# Shaping a minibinder for a PGDYG domain protein

The target is a PGDYG domain-containing protein from Pseudoxanthomonas, possibly just one domain of it.

Target sequence: MRATKKPVSVAVEFATEDGTLQTLEGPVRYRAGDALATGVKGERWPIPRETFLASYSPEPGLVAGAPGSYVKQPVEVDAVRMDSAFSVEIEGGMLTGSAGDWLVTAADGSQWIVRDDVFRESYVMQDPLDD

The site spans strands, loops and short helical stretches, and includes target residues Glu25, Trp45, Pro48, Glu91 and Trp112. The binder has 94 residues.

Starting binder: GRRRRVLTAKDFNRAAKEISEAVRERFGGLDLEIIQRYDPGPDERKLVFYFESDREHEFSLSGNQIYNAIRDDDLEALIQRAFSKMDRYYRKLQ

This is the structural model for those sequences.
Amino acid sequence: MRATKKPVSVAVEFATEDGTLQTLEGPVRYRAGDALATGVKGERWPIPRETFLASYSPEPGLVAGAPGSYVKQPVEVDAVRMDSAFSVEIEGGMLTGSAGDWLVTAADGSQWIVRDDVFRESYVMQDPLDD
Amino acid sequence: GRRRRVLTAKDFNRAAKEISEAVRERFGGLDLEIIQRYDPGPDERKLVFYFESDREHEFSLSGNQIYNAIRDDDLEALIQRAFSKMDRYYRKLQ
């Protein structure tokens, strides 16, 4: 099945110099020009400049490169809800999931697993007639 | 240059493989599981490790940790931080 991840807004400012940002997982280094994001719960993280520019769009009224709200560009995937426990081999290991989990495949063939509750909150299934 | 290219899922998977191999070599046998999990928070993916004998306790590295480490050629330092987290927890179980 085709699905698209729902857009999520983040507040962004751009670093003026190299530095270190304290994230929930620990310190992460960033460079001048990187996007410094703030989530709705106040969580902070840096995104490499070129990766950010390729993946995010300014919300209406915001000039690209200015601090403000940005939205991650939609990503189309193939998604399959699994009826039973499953395993999928990938480069670097094994994905394992439970009944009800979704196996998601990106256009480049990379795969990951999403719990059903997270999938329903984060993805929109495509109507085949919309193709 | 390194700071100018767009990082992709293939870059993530390559780094995840290197990290997984290092973690498995230091802590692993057949009991260690390594998975990629979608995180709806600030990252789309993270790399997660757990032992089947203690599945309720997970160790993770976020996508932002991994992508920034790739950009900065800092993967070895990130691996050592993962070792430190796992070492601290494992020693508490002693």
């Amino acid at each position: 099945m085709r699905a698209t991840k729902k857009p999520v807004s983040v507040a962004v400012e751009f670093a003026t110099e190299d530095g270190t940002l304290q994230t929930l997982e620990g310190p992460v280094r960033y460079r001048a020009g990187d996007a410094l994001a703030t989530g709705v719960k106040g969580e902070r993280w840096p995104i490499p400049r070129e990766t950010f520019l390729a993946s995010y769009s300014p919300e209406p009224g915001l000039v690209a490169g200015a601090p403000g709200s940005y939205v991650k560009q939609p990503v189309e995937v193939d998604a399959v809800r699994m009826d039973s426990a499953f395993s999928v081999e990938i480069e670097g290991g094994m994905l394992t999931g439970s009944a009800g989990d979704w196996l998601v495949t990106a256009a480049d063939g990379s795969q990951w697993i999403v719990r059903d509750d997270v999938f329903r909150e984060s993805y929109v299934m495509q109507d085949p007639l919309d193709d | 240059g390194r700071r100018r290219r767009v990082l992709t899922a293939k870059d993530f998977n390559r780094a995840a493989k290197e990290i997984s191999e290092a973690v498995r070599e230091r802590f692993g046998g057949l009991d260690l599981e390594i998975i990629q999990r979608y995180d709806p928070g600030p990252d789309e993916r993270k790399l997660v490790f757990y032992f089947e004998s203690d599945r309720e306790h997970e160790f993770s590295l976020s996508g932002n940790q991994i992508y920034n480490a790739i950009r900065d050629d800092d993967l070895e330092a990130l691996i050592q931080r993962a070792f430190s987290k796992m070492d601290r927890y494992y020693r508490k179980l002693q």

All structures and binding effects here are predicted by computation, not measured. Each round mutates the baseline, the best design so far, and is compared with it. The starting binder has no reliably predicted placement, so its contacts are unknown.

## The binder's opening loop and first two helices

Problem: Round 1 puts glycine in place of Arg5 and histidine in place of Leu7, both in the opening loop. How does the pair fare?

Solution: It ranks worse. The binder's placement stays uncertain, and neither mutation can be blamed alone.

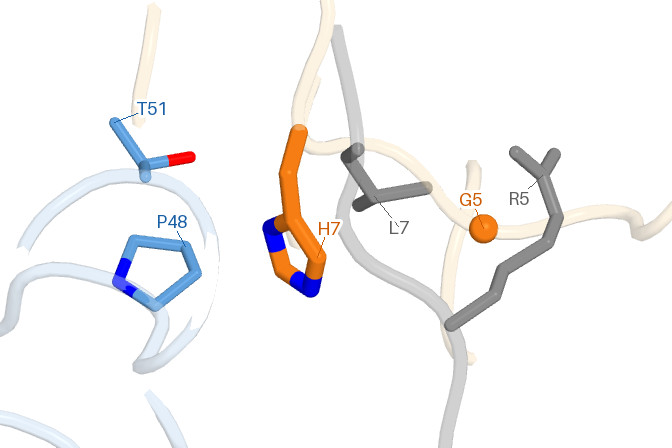
Histidine at 7 and glycine at 5 near target Pro48 and Thr51, with the old binder overlaid on the new pose (old side chains gray, new ones orange, target residues blue). The close-ups each come from a single predicted structure, whose polar contacts are dashed; the text goes by what most predictions agree on, which may be fewer bonds.

Problem: What happens in round 2, with tyrosine in place of loop residue Arg4 and phenylalanine in place of first-helix Lys17?

Solution: The design ranks worse. Trading positive charges for aromatic rings yields no dependable pose.

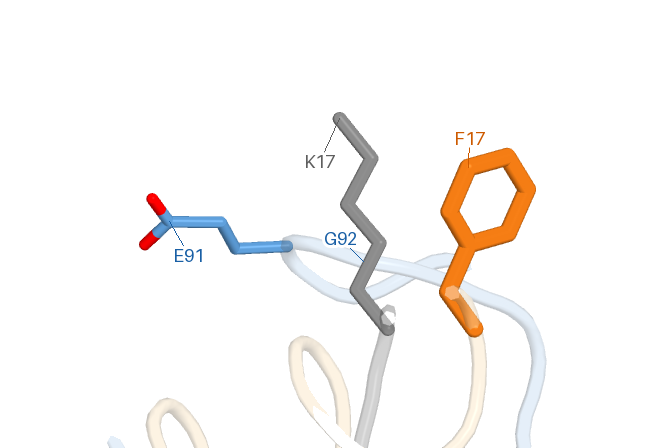
Phenylalanine in place of Lys17, with target Glu91 and Gly92.

Problem: Round 3 tries tyrosine in place of Arg71 and arginine in place of Asp72, neighbors in the second helix. What follows?

Solution: A worse ranking follows, with no trustworthy contacts to explain it.

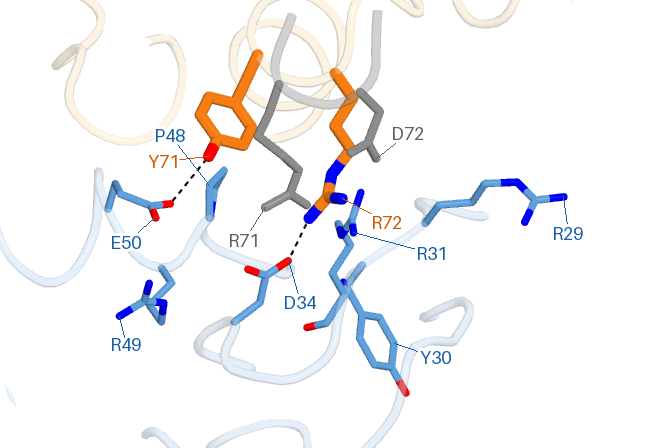
Tyrosine at 71 and arginine at 72, with target Arg29, Arg31, Asp34 and Pro48.

Problem: How does the first helix respond in round 4 to proline in place of Lys17?

Solution: This design ranks worse and remains unplaced. Proline can disrupt a helix, though nothing confirms that here.

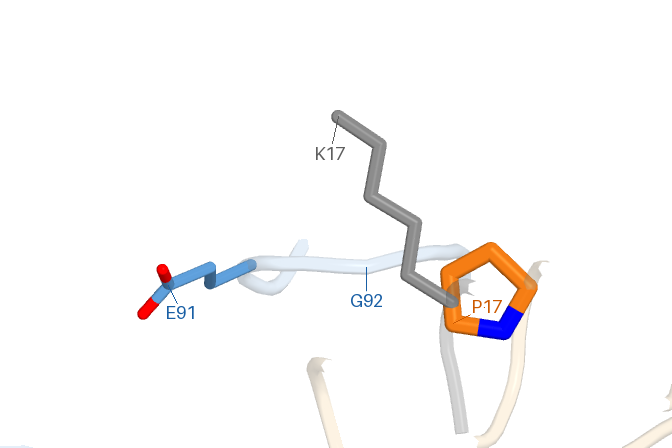
Proline in place of Lys17, with target Glu91 and Gly92.

## The binder's strands and later helices

Problem: Round 5 puts methionine in place of Arg45 in the binder's second strand. Does an uncharged chain suit it?

Solution: It ranks worse, and without a settled pose the cause is unknown.

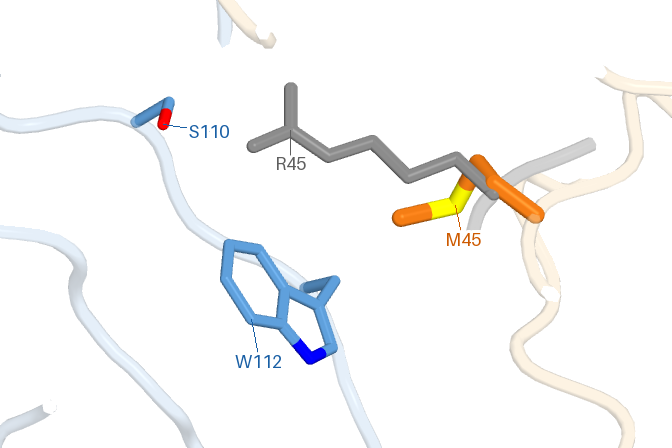
Methionine in place of Arg45, with target Ser110 and Trp112.

Problem: Round 6 combines methionine in place of Ile34, in the binder's first strand, with asparagine in place of Asp74, in its third helix. What results?

Solution: Mild as both mutations are chemically, the pair ranks worse. No clear interface emerges.

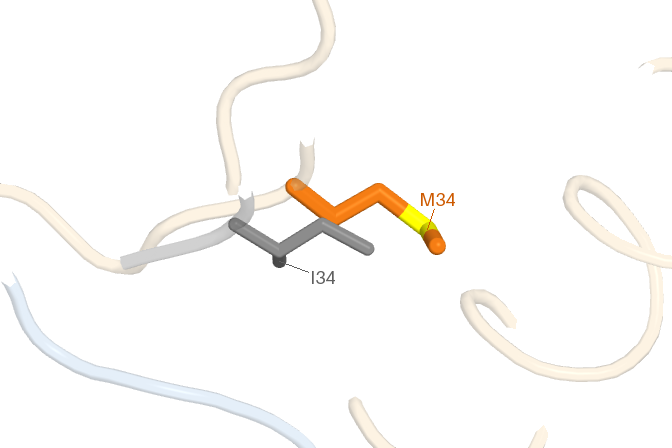
Methionine in place of Ile34, with no target residue near enough to draw.

Problem: What comes of round 7, with proline in place of Val6 in the opening loop and serine in place of Asn68 in the second helix?

Solution: The ranking is about level, so the baseline stays. A pose does appear: Pro6 rests against target Glu50 and Ala54, and Ser68 hydrogen-bonds to the backbone of target Arg29.

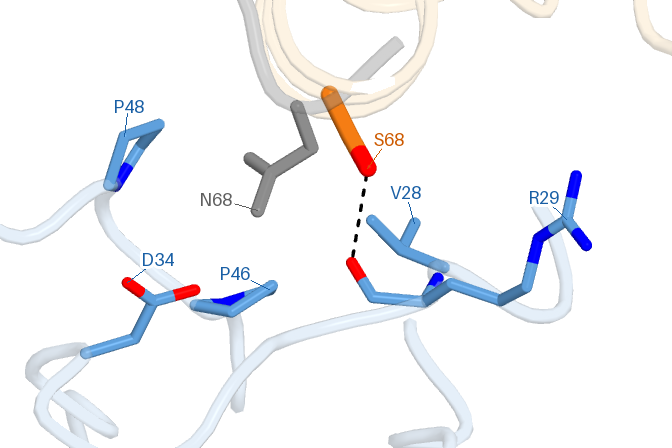
Serine in place of Asn68, with target Val28, Arg29 and Pro48.

Problem: Round 8 puts serine in place of Tyr50 in the binder's second strand. Does the ring matter?

Solution: The design ranks worse, with its placement unresolved. The ring might support the binder's own fold, but that is conjecture.

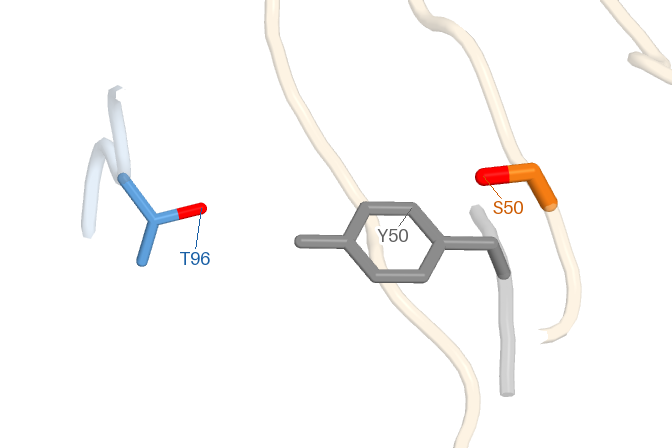
Serine in place of Tyr50, with target Thr96.

Problem: What does serine in place of Asn68 do by itself, in round 9?

Solution: The ranking hardly moves. No reliable pose forms, which suggests that the one in round 7 needs Pro6.

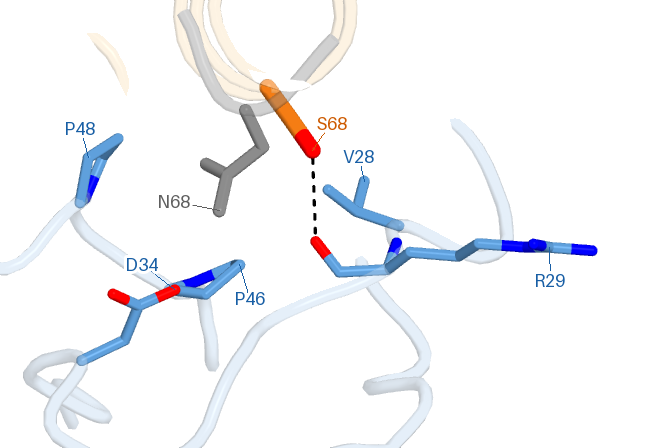
Serine in place of Asn68, with target Val28, Arg29 and Pro46.

Problem: Round 10 puts serine in place of Asn64, one turn earlier in the second helix. How does it compare?

Solution: It ranks better and becomes the baseline, now with a defined pose. Ser64 nestles against target Trp45 and hydrogen-bonds to the backbone of target Pro46. A shorter polar side chain probably lets the helix approach closely while still supplying a hydrogen bond.

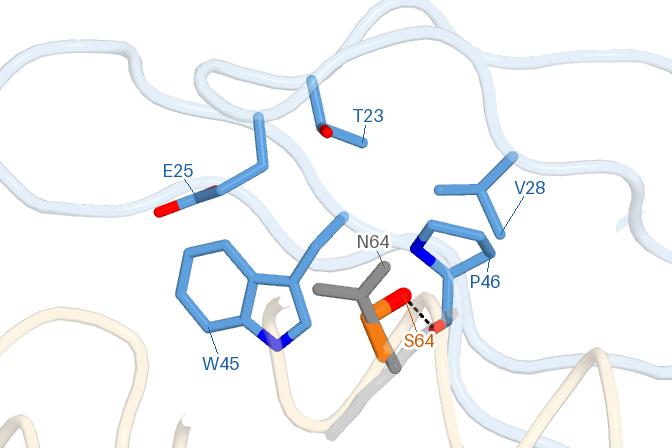
Serine in place of Asn64, with target Glu25, Trp45 and Pro46.

## The binder's loops

Problem: Round 11 pairs phenylalanine in place of Pro42 with threonine in place of Tyr50. Pro42, in the loop between the first two strands, lies against target Trp45, while Tyr50 only grazes target Ser98. What is the effect?

Solution: The pair ranks about the same and is dropped. Phe42 touches target Glu43 and Trp45, Thr50 makes no lasting contact, and binder Lys10 loses its hold on target Asp108. Gains and losses may cancel.

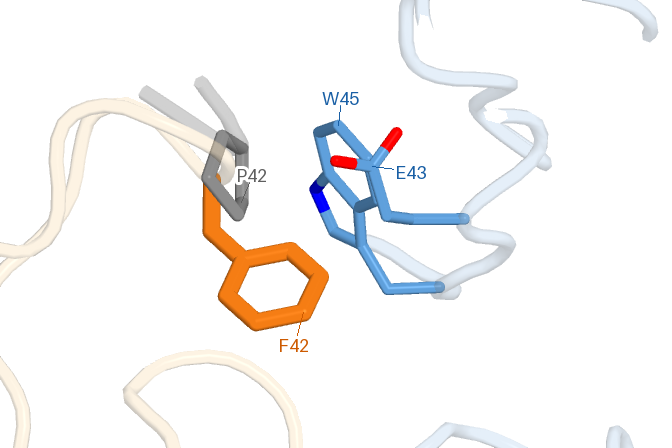
Phenylalanine in place of Pro42, with target Glu43 and Trp45.

Problem: What about arginine in place of Pro42, the residue against target Trp45, in round 12?

Solution: This ranks better and is carried forward. Arg42 keeps the Trp45 contact and adds a salt bridge with target Glu25. Binder Asp43 now touches target Lys5, although binder Lys10 lets go of target Asp108. A long, positive side chain seems well suited to lying along an aromatic ring beside an acidic residue.

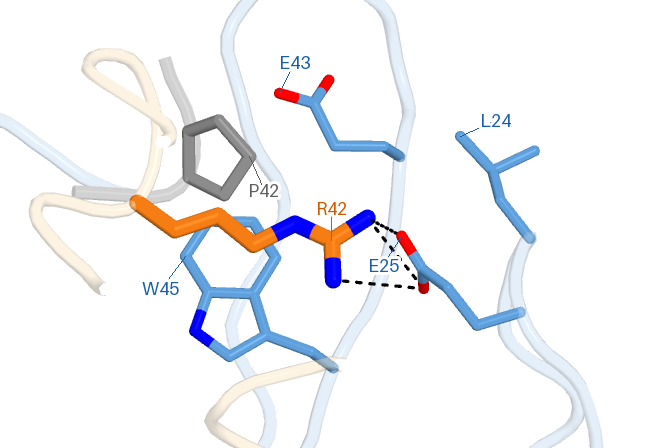
Arginine in place of Pro42, with target Glu25 and Trp45.

Problem: Round 13 tries histidine in place of Arg42, which pairs with target Glu25 and leans on target Trp45. Can it stand in?

Solution: Histidine ranks worse. It still touches Trp45, but both position 42 and binder Lys46 lose their salt bridges to Glu25. Binder Asp43 shifts from target Lys5 to Val8, and new contacts with target Lys72 and Pro48 do not compensate. Histidine is probably too short and too weakly charged.

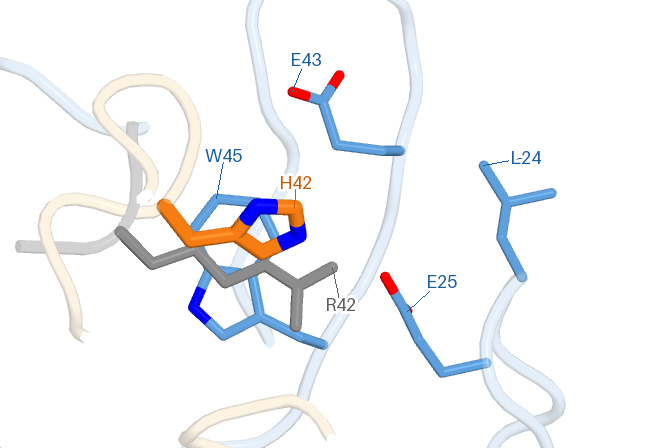
Histidine in place of Arg42, with target Glu25 and Trp45.

Problem: Round 14 puts arginine in place of Leu7, whose backbone hydrogen-bonds to target Thr51. How does the opening loop take it?

Solution: The design ranks far worse. Arg7 merely brushes Thr51, and the hydrogen bond is gone. Binder Val6 leaves target Ala54, binder Arg71 leaves target Pro48, and binder Asn68 moves its hydrogen bond from the backbone of target Pro46 to that of Arg29. A long, charged side chain likely fits poorly here and dislodges the loop.

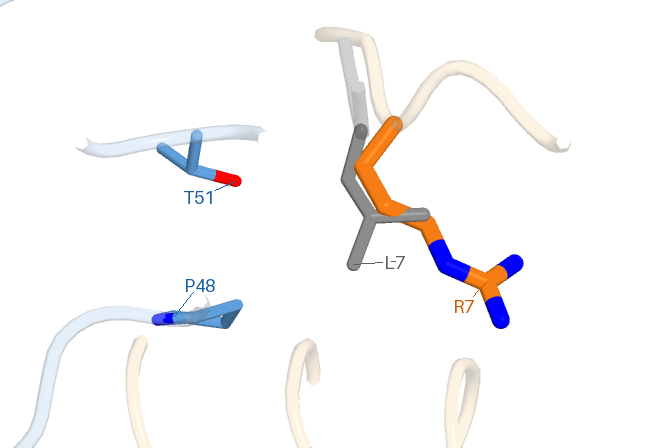
Arginine in place of Leu7, with target Pro48 and Thr51.

Problem: In round 15, what does lysine do in place of Arg42, the partner of target Glu25 and Trp45?

Solution: The two rank about equally, and arginine stays. Lys42 touches Trp45 without the salt bridge, while binder Tyr38 gains a hydrogen bond to target Tyr123. Length and positive charge may therefore matter more than that particular bridge.

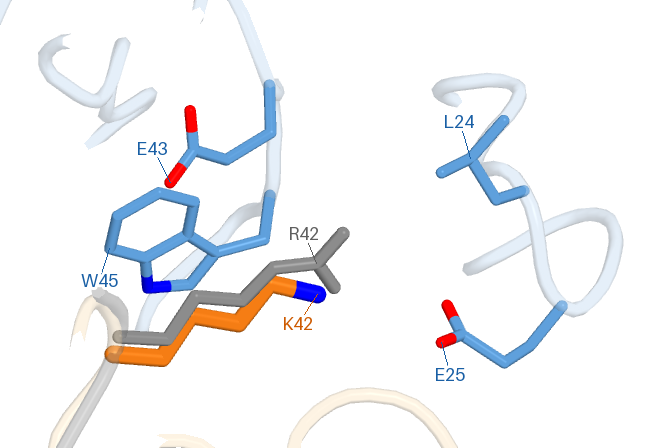
Lysine in place of Arg42, with target Glu25 and Trp45.

Problem: Round 16 puts asparagine in place of Arg4, which rests on target Glu50. Does the ranking respond?

Solution: It is essentially unchanged, so the baseline holds. Asn4 scarcely reaches Glu50, and binder Gln36 picks up a contact with target Leu95. Position 4 appears to contribute little, or its loss is offset.

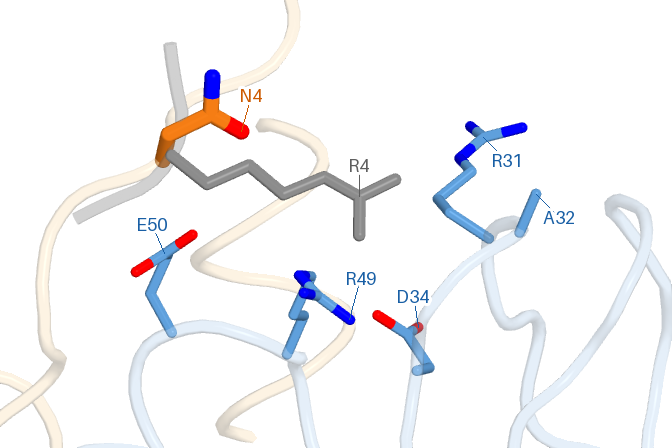
Asparagine in place of Arg4, with target Arg49 and Glu50.

## The binder's first helix

Problem: Round 17 combines aspartate in place of Asn13 with proline in place of Lys17. Asn13 skims target Glu91 and Gly92, and Lys17 lies against Gly92. How do they do together?

Solution: The pair ranks better and becomes the baseline. Asp13 settles against Glu91 and Gly92, and Pro17 keeps the Gly92 contact. Binder Lys10 regains target Asp108, binder Gln36 meets target Leu95, and binder Tyr38 hydrogen-bonds to target Tyr123.

The helix may be seating more snugly, since charge does not explain the gain: Asp13 sits near the equally negative Glu91. Neither mutation earns the credit alone. Proline at 17 ranks worse by itself in round 4, but on a different baseline.

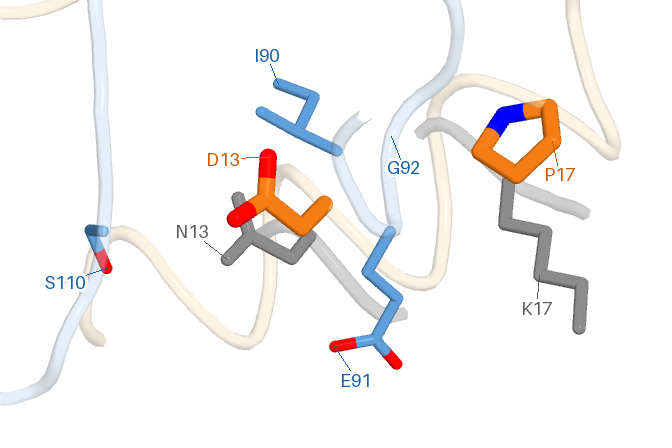
Aspartate at 13 and proline at 17, with target Ile90, Glu91 and Gly92.

## What the target asks of a binder

The best design overall carries Asp13, Pro17, Arg42 and Ser64. It ranks far better than the start, and its interface is predicted with confidence.

Final binder: GRRRRVLTAKDFDRAAPEISEAVRERFGGLDLEIIQRYDPGRDERKLVFYFESDREHEFSLSGSQIYNAIRDDDLEALIQRAFSKMDRYYRKLQ

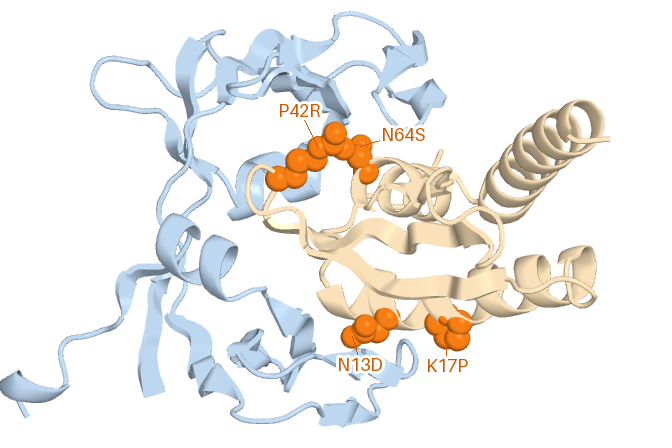
The final complex, with the target pale blue, the binder pale orange and the mutated side chains as orange spheres.

The predictions favor a small polar residue at binder position 64, against target Trp45 and the Pro46 backbone. At 42 they favor a long, positive side chain, arginine or lysine, beside target Trp45 and Glu25. They also favor keeping Leu7, which lies on target Pro48 with its backbone bonded to Thr51. Asp13 and Pro17, facing the target's Glu91–Gly92 loop, are supported only as a pair.

Other modelled contacts are not tested individually in this pose. Binder Tyr38 lies against target Trp112, Val114 and Tyr123, and binder Arg45 against Trp112. Salt bridges join binder Asp43 to target Lys72, and binder Lys46 to target Glu25. Binder Arg71, Asp72 and Asp74 pair with target Asp34, Arg31 and Arg29, respectively.

The predictions argue most strongly against arginine at 7, and also against histidine at 42. Position 4 seems tolerant, accepting asparagine with little change in rank.